# Mutating a minibinder against a Brucella LprI-like protein

The target is a lysozyme inhibitor LprI-like N-terminal domain-containing protein from Brucella intermedia, possibly just one domain of it. The site is a helical surface that mixes charged, polar and hydrophobic side chains.

Target sequence: MLKYIAIALTAMFFSGSASASSECDNAQDQATMNKCAGQGFQKADKKLNSLYQQLERRLAGNDAKKLLTISQRAWIKFRDAECEFSSSGTEGGTVQPMVYAMCRERLTADRSKQLSEHLKCEEGDLSCPQLSSD

Starting minibinder, 94 residues: GIDIREVIPLFRELTEELKAKMERFGIDEDTSAFDTAAEYLEDNADELQEKLDDGTLLEAVDQRLKDAGYEDMEIRDYTVNALDEAIEEVAAAQ

Predicted complex (target, then binder):
Amino acid sequence: MLKYIAIALTAMFFSGSASASSECDNAQDQATMNKCAGQGFQKADKKLNSLYQQLERRLAGNDAKKLLTISQRAWIKFRDAECEFSSSGTEGGTVQPMVYAMCRERLTADRSKQLSEHLKCEEGDLSCPQLSSD
Amino acid sequence: GIDIREVIPLFRELTEELKAKMERFGIDEDTSAFDTAAEYLEDNADELQEKLDDGTLLEAVDQRLKDAGYEDMEIRDYTVNALDEAIEEVAAAQ
Repeated sequence: MLKYIAIALTAMFFSGSASASSECDNAQDQATMNKCAGQGFQKADKKLNSLYQQLERRLAGNDAKKLLTISQRAWIKFRDAECEFSSSGTEGGTVQPMVYAMCRERLTADRSKQLSEHLKCEEGDLSCPQLSSD
Repeated sequence: GIDIREVIPLFRELTEELKAKMERFGIDEDTSAFDTAAEYLEDNADELQEKLDDGTLLEAVDQRLKDAGYEDMEIRDYTVNALDEAIEEVAAAQ
């Protein structure tokens, strides 16, 4: 609960968890800020990977699993292309890895919300992918 | 049809470019997956030609990476997307 609330409340993310969170709240040099932004992305990526695996296991048929895979592969191409575009003003600068990682983290968190919505699909809801009852 | 033996060297070229991009952007992924996939394609080209022809090659490569222990979805998707791009480039050249 507490860790998930801290992750979900982007404006209030500071929970003071393990040293990594505390170090990043006080980061003042670019190398540390880049590292911390990378850690933020990695945390979002692990959550997305977990949700993707849950959804893949629960999808009722192989056709739906294939569509999920196709959708995810297209999404990662979009995410990385968009973040290259949105960080293009920092090209060549030492800040670029941070801006790029923050963009990837935000888009990855948004994707996790989309997959979470699919996991909440009720049996028989025609606006949703069909989930297996097991 | 698309010849898998034309795809493989382009796939290797694209994954080298991807490694360079990943380094530039500070992306820390296990890129040994690219070599694992390339070797699988090279070692099994005749069998995998059939999977390229019937549209199941990408799934076969993804499964091979899972079997090799690449559990992280991100690096598998990078690998499969590079392969799909190589296929598209060969197709466009015909």

All structures and binding changes here come from computational prediction, not laboratory measurement. Each mutant is made from the incumbent, the best design so far, and compared with it.

## 1. Glu59 to Ala

Glu59, in binder helix 3, has no persistent contact with the target. Taken alone, the Ala59 variant is predicted to bind less tightly than the incumbent, and it is dropped. Alanine also finds no partner, while binder Tyr78 loses its contact with target Ile76. The local contacts do not explain the result.

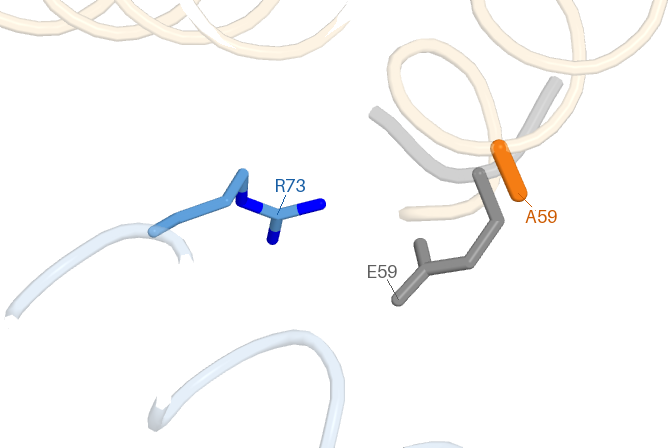
Glu59 to Ala near target Arg73, with the old side chain gray, the new one orange and the target blue. The close-ups each come from a single predicted structure, whose polar contacts are dashed; the discussion ignores those that don't recur across predictions.

## 2. Met73 to Ala

Met73, in binder helix 4, nestles among target Leu48, Asn49, Tyr52 and Gln72. The Ala73 mutant is expected to bind less avidly than the incumbent. Alanine touches Tyr52 and makes a backbone hydrogen bond with Asn49, but no longer reaches Leu48 or Gln72. A methyl group probably leaves this hollow underfilled.

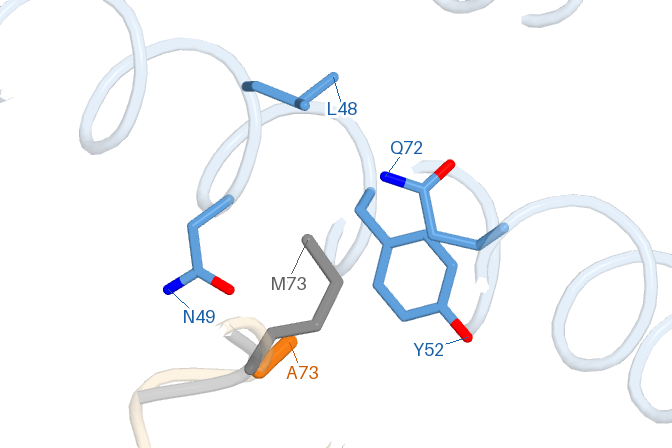
Met73 to Ala among target Leu48, Asn49, Tyr52 and Gln72.

## 3. Met73 to Trp

The same methionine, lying against target Leu48, Asn49, Tyr52 and Gln72, becomes tryptophan. If tested, this mutant is predicted to come out far behind the incumbent. No reliable bound arrangement emerges. Together with the alanine result, this suggests a space that needs filling and suits a flexible chain better than a broad, rigid ring.

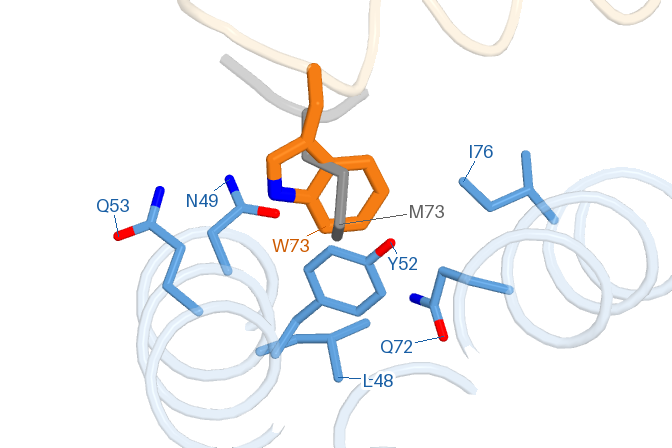
Met73 to Trp with target Leu48, Asn49, Tyr52, Gln53, Gln72 and Ile76.

## 4. Asn81 to Glu

Asn81, in binder helix 4, touches target Arg73 and Lys77 and hydrogen-bonds to the Arg73 backbone. Glutamate here renders the binder less potent in predicted binding. Glu81 forms a salt bridge with Lys77 but gives up Arg73, and binder Tyr78 parts from target Ile76. Unlike an amide, a carboxylate cannot donate a hydrogen bond, and the new charge pair apparently does not compensate.

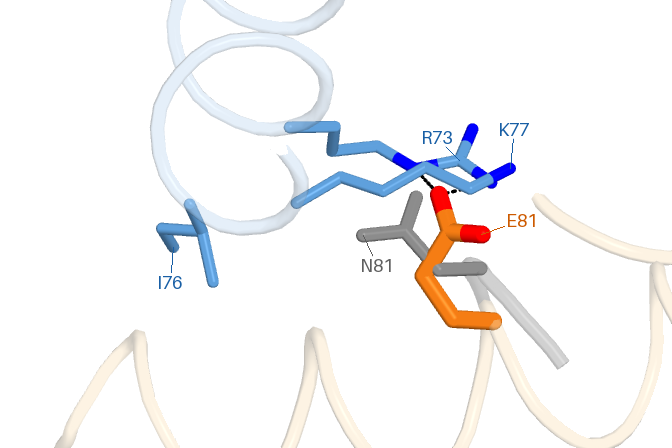
Asn81 to Glu beside target Arg73, Ile76 and Lys77.

## 5. Phe25 to Glu

Phe25, in binder helix 1, rests against target Glu84, Gln96 and Tyr100. With glutamate in its place, predicted affinity moves sharply downward. The binder can no longer be placed with confidence. Loss of the aromatic surface is a likely cause, perhaps compounded by negative charge near Glu84.

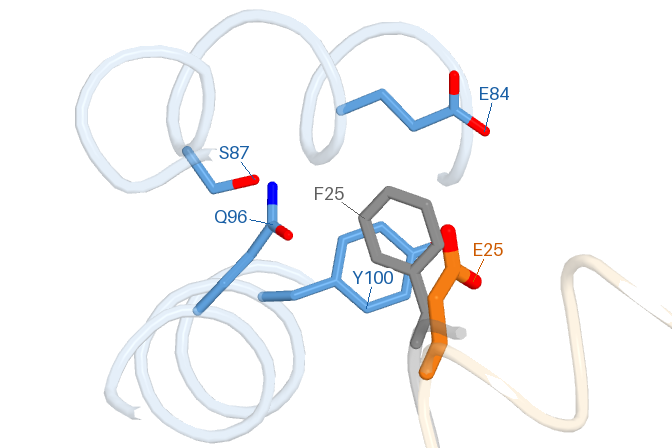
Phe25 to Glu, laid onto the incumbent's pose, with target Glu84, Ser87, Gln96 and Tyr100.

## 6. Lys21 to Glu

Lys21, also in binder helix 1, forms a salt bridge with target Glu84. The Glu21 variant's computed binding is far weaker than the incumbent's. Its position on the target is uncertain, but reversing the charge probably turns attraction to Glu84 into repulsion.

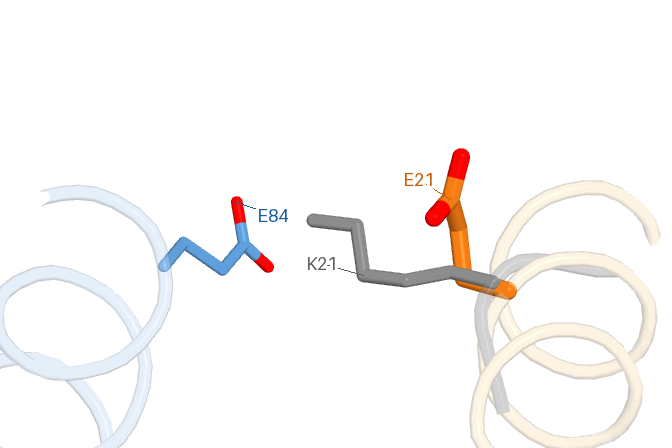
Lys21 to Glu, laid onto the incumbent's pose, with target Glu84.

## 7. Thr79 to Val

Thr79 lies in binder helix 4 without consistently touching the target. On its own, the Val79 variant is predicted to bind less tightly than the incumbent. Valine likewise stays out of the interface. Binder Asp84 gains a salt bridge with target Lys77, but binder Tyr78 leaves target Ile76, and binder Asn81 loses its bond to the target Arg73 backbone. The mutation may shift how the helix sits.

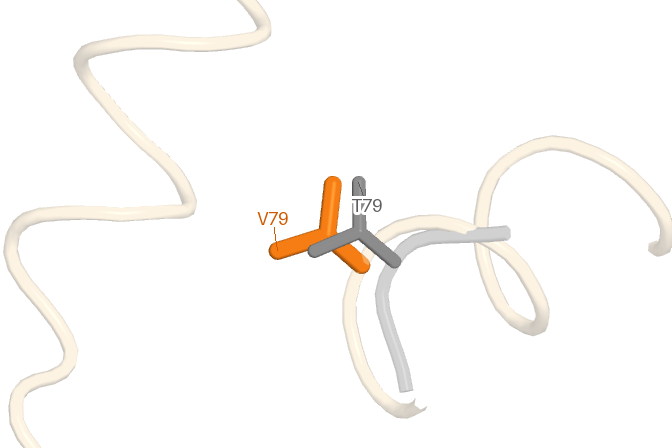
Thr79 to Val, with no target residue close enough to draw.

## 8. Phe25 to Ala

The ring of binder Phe25, which meets target Glu84, Gln96 and Tyr100, is trimmed away. The Ala25 mutant is expected to bind far less avidly than the incumbent. As with glutamate, no dependable complex is predicted. Alanine adds no charge, so losing the ring seems sufficient to account for both results.

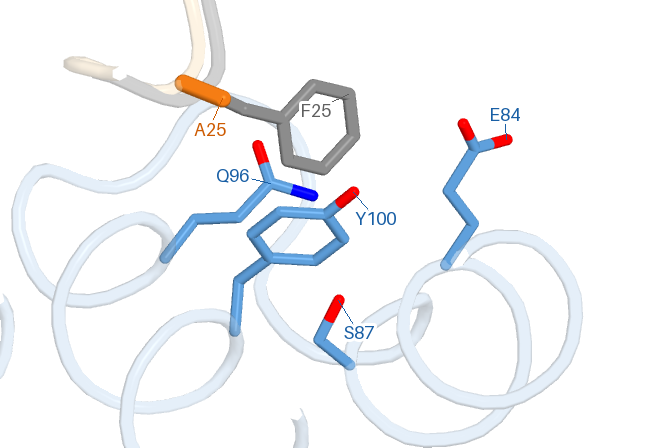
Phe25 to Ala, laid onto the incumbent's pose, with target Glu84, Ser87, Gln96 and Tyr100.

## 9. Asp77 to Glu

Asp77, in binder helix 4, leans on target Arg73 and Ile76. In a test, the Glu77 mutant is predicted to finish behind the incumbent. The longer acid forms a salt bridge with Arg73 and still touches Ile76. However, binder Tyr78 loses Ile76, and binder Asn81 loses its bond to the Arg73 backbone. These neighboring losses may outweigh the charge pair.

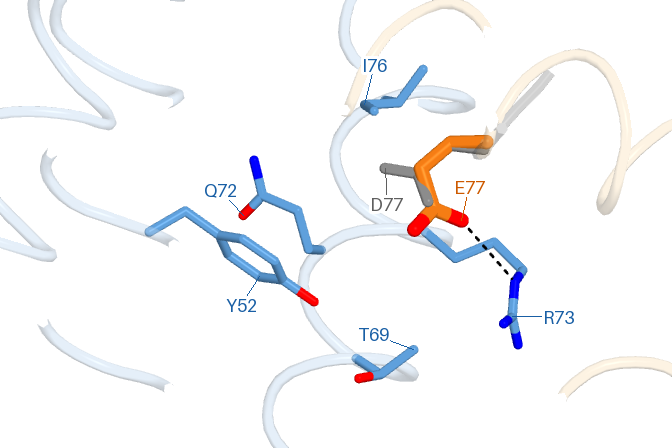
Asp77 to Glu with target Tyr52, Thr69, Gln72, Arg73 and Ile76.

## 10. Glu74 to Thr

Glu74, in binder helix 4, forms salt bridges with target Arg79 and Arg104 and touches Ile76, while lying near the target's like-charged Asp45. Threonine renders the binder less potent in modelled binding. Thr74 hydrogen-bonds to Asp45 but loses the other contacts. Reaching the arginines appears to matter more than relieving the repulsion.

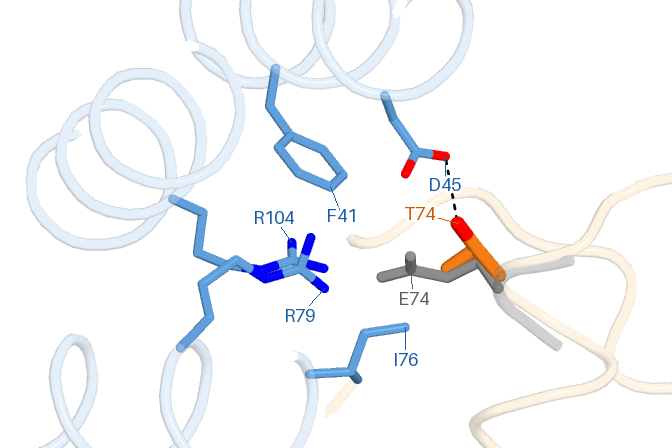
Glu74 to Thr with target Phe41, Asp45, Ile76, Arg79 and Arg104.

## 11. Gly26 to Leu

Gly26, in the loop after binder helix 1, has no regular target partner. Under this mutation, predicted affinity moves upward, and the Leu26 mutant becomes the incumbent. Leucine settles against target Pro97. It probably helps by covering the nonpolar proline ring, extending the patch that binder Phe25 and Ile27 already engage.

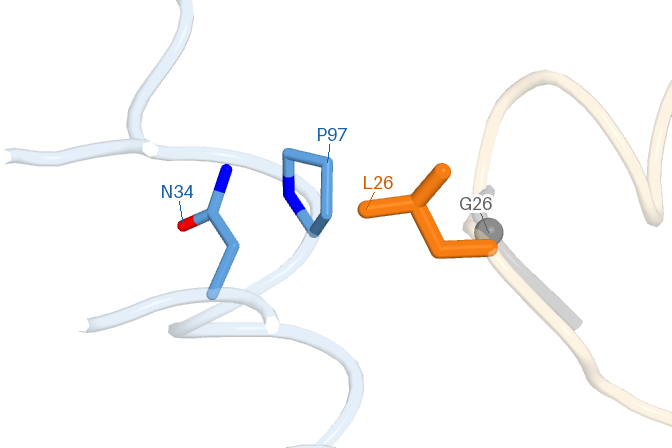
Gly26 to Leu beside target Asn34 and Pro97.

## 12. Asn81 to His

Binder Asn81 still touches target Arg73 and Lys77 and bonds to the Arg73 backbone. For the His81 variant, computed binding is far weaker than the incumbent's. Histidine retains only Lys77. Binder Asp28 and Met73 gain backbone hydrogen bonds with target Gln42 and Asn49, respectively, but packing is lost between Met73 and Asn49 and between binder Tyr78 and target Asp80. Both replacements of Asn81 give up Arg73, suggesting that the small amide fits particularly well.

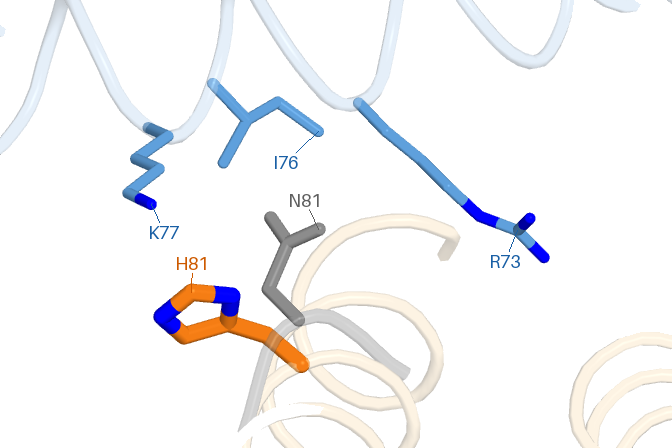
Asn81 to His beside target Arg73, Ile76 and Lys77.

## 13. Tyr78 to Glu

Tyr78, in binder helix 4, lies against target Ile76 and Asp80 and hydrogen-bonds to Asp80 and Arg104. Taken alone, the Glu78 variant is predicted to bind far less tightly than the incumbent. Its placement is too uncertain to read contacts from. Glutamate presumably sacrifices both ring packing and hydroxyl bonding while bringing like charge toward Asp80.

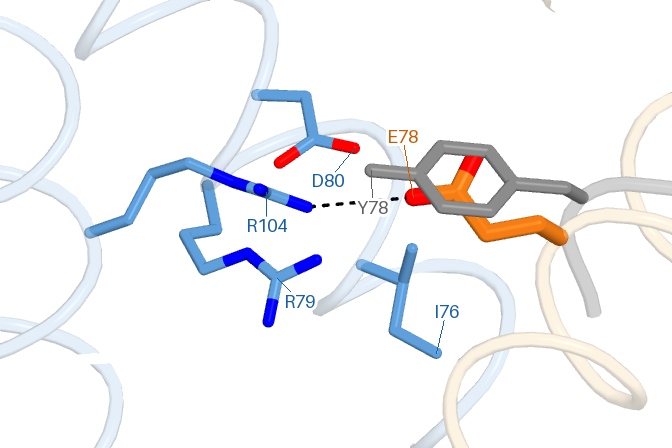
Tyr78 to Glu with target Ile76, Arg79, Asp80 and Arg104.

## 14. Asp72 to Asn

Asp72, in the loop before binder helix 4, sits near another acid, target Asp45. The Asn72 mutant is expected to bind more avidly than the incumbent and replaces it, carrying Leu26 forward. Asparagine hydrogen-bonds to Asp45, and binder Met73 gains a backbone hydrogen bond with target Asn49. The amide likely turns repulsion into attraction with almost no change in size.

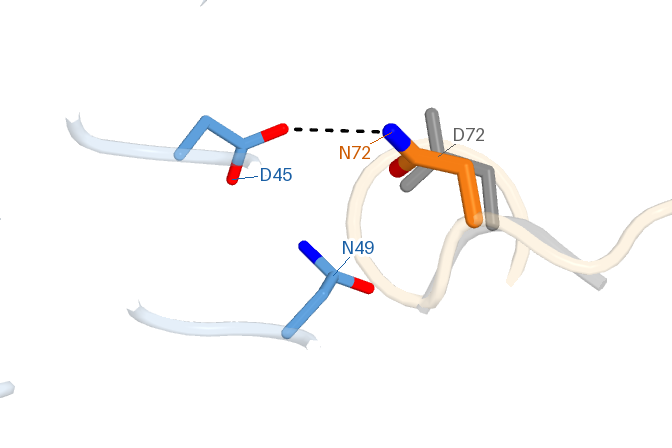
Asp72 to Asn beside target Asp45 and Asn49.

## 15. Asp77 to Tyr

In the current incumbent, Asp77 touches target Arg73 and Ile76 and also forms a salt bridge with Arg73. If tested, the Tyr77 mutant is predicted to come out ahead, so it becomes the incumbent, retaining Leu26 and Asn72.

Tyrosine hydrogen-bonds to target Tyr52 and spreads across Tyr52, Thr69, Gln72, Arg73 and Ile76. Target Arg73 gains a hydrogen bond with binder Asn81 and a salt bridge with binder Asp84, while binder Glu59 pairs with target Lys66. The ring probably fills space that neither aspartate nor glutamate covers, and Arg73 still has an acidic partner.

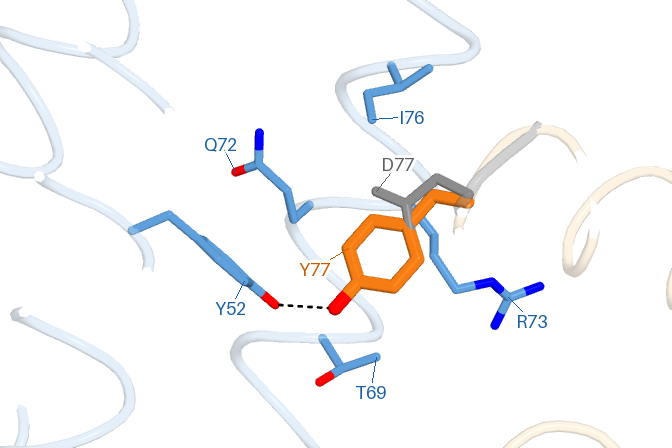
Asp77 to Tyr among target Tyr52, Thr69, Gln72, Arg73 and Ile76.

## 16. Ile27 to Val

Ile27, in the loop after binder helix 1, contacts target Tyr100 and Arg104. Valine renders the binder about equally potent in predicted binding, so the incumbent keeps isoleucine. Val27 holds the same partners, suggesting that the extra carbon contributes little. Binder Tyr78 gains a hydrogen bond to target Arg79, while binder Glu74 loses its salt bridge with target Arg104.

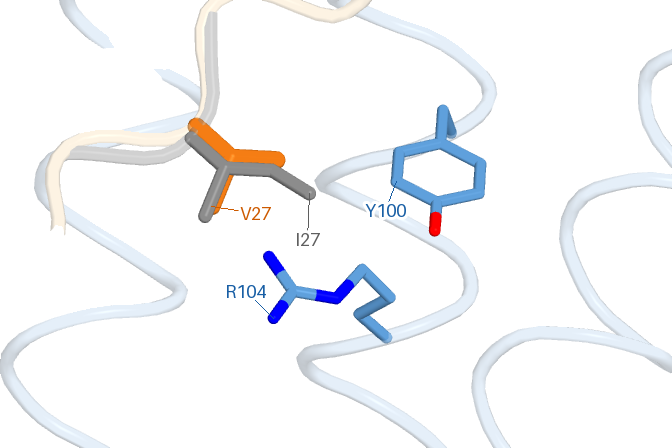
Ile27 to Val beside target Tyr100 and Arg104.

## The final design

The best design combines Gly26 to Leu, Asp72 to Asn and Asp77 to Tyr. It is predicted to bind far better than the starting design, and its interface is modelled with confidence.

Final sequence: GIDIREVIPLFRELTEELKAKMERFLIDEDTSAFDTAAEYLEDNADELQEKLDDGTLLEAVDQRLKDAGYENMEIRYYTVNALDEAIEEVAAAQ

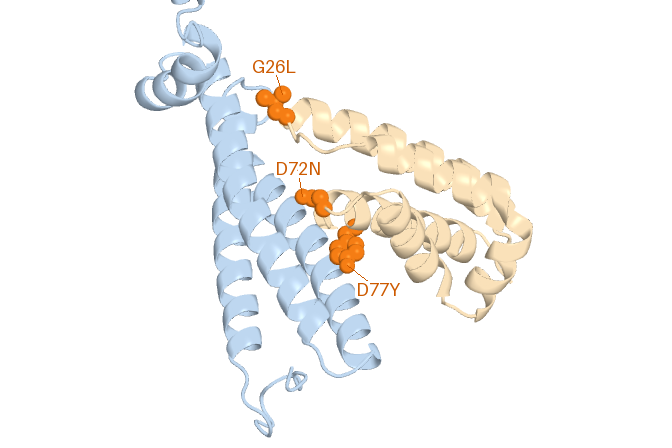
The final complex, with the target pale blue, the binder pale orange and side chains that differ from the start as orange spheres.

## What this target wants from a binder

Around binder helix 1, the predictions favor a positive charge at position 21 facing target Glu84, and an aromatic ring at 25 against target Gln96 and Tyr100. Nonpolar loop residues extend this patch: leucine at 26 meets target Pro97 and, in the final design, Asn34, while either isoleucine or valine serves at 27.

Around binder helix 4, they favor a neutral amide at 72 beside target Asp45, flexible methionine at 73, and glutamate at 74 to reach target Arg79 and Arg104. Tyrosines at 77 and 78 combine packing with hydrogen bonds, and asparagine at 81 engages the target Arg73 backbone.

The predictions disfavor glutamate at binder positions 21, 25, 77, 78 and 81, even where it forms a salt bridge. They also argue against alanine at 25 or 73, tryptophan at 73, threonine at 74 and histidine at 81. Binder Glu59 and Thr79 are better kept than changed to alanine and valine, although neither starts with a persistent target contact.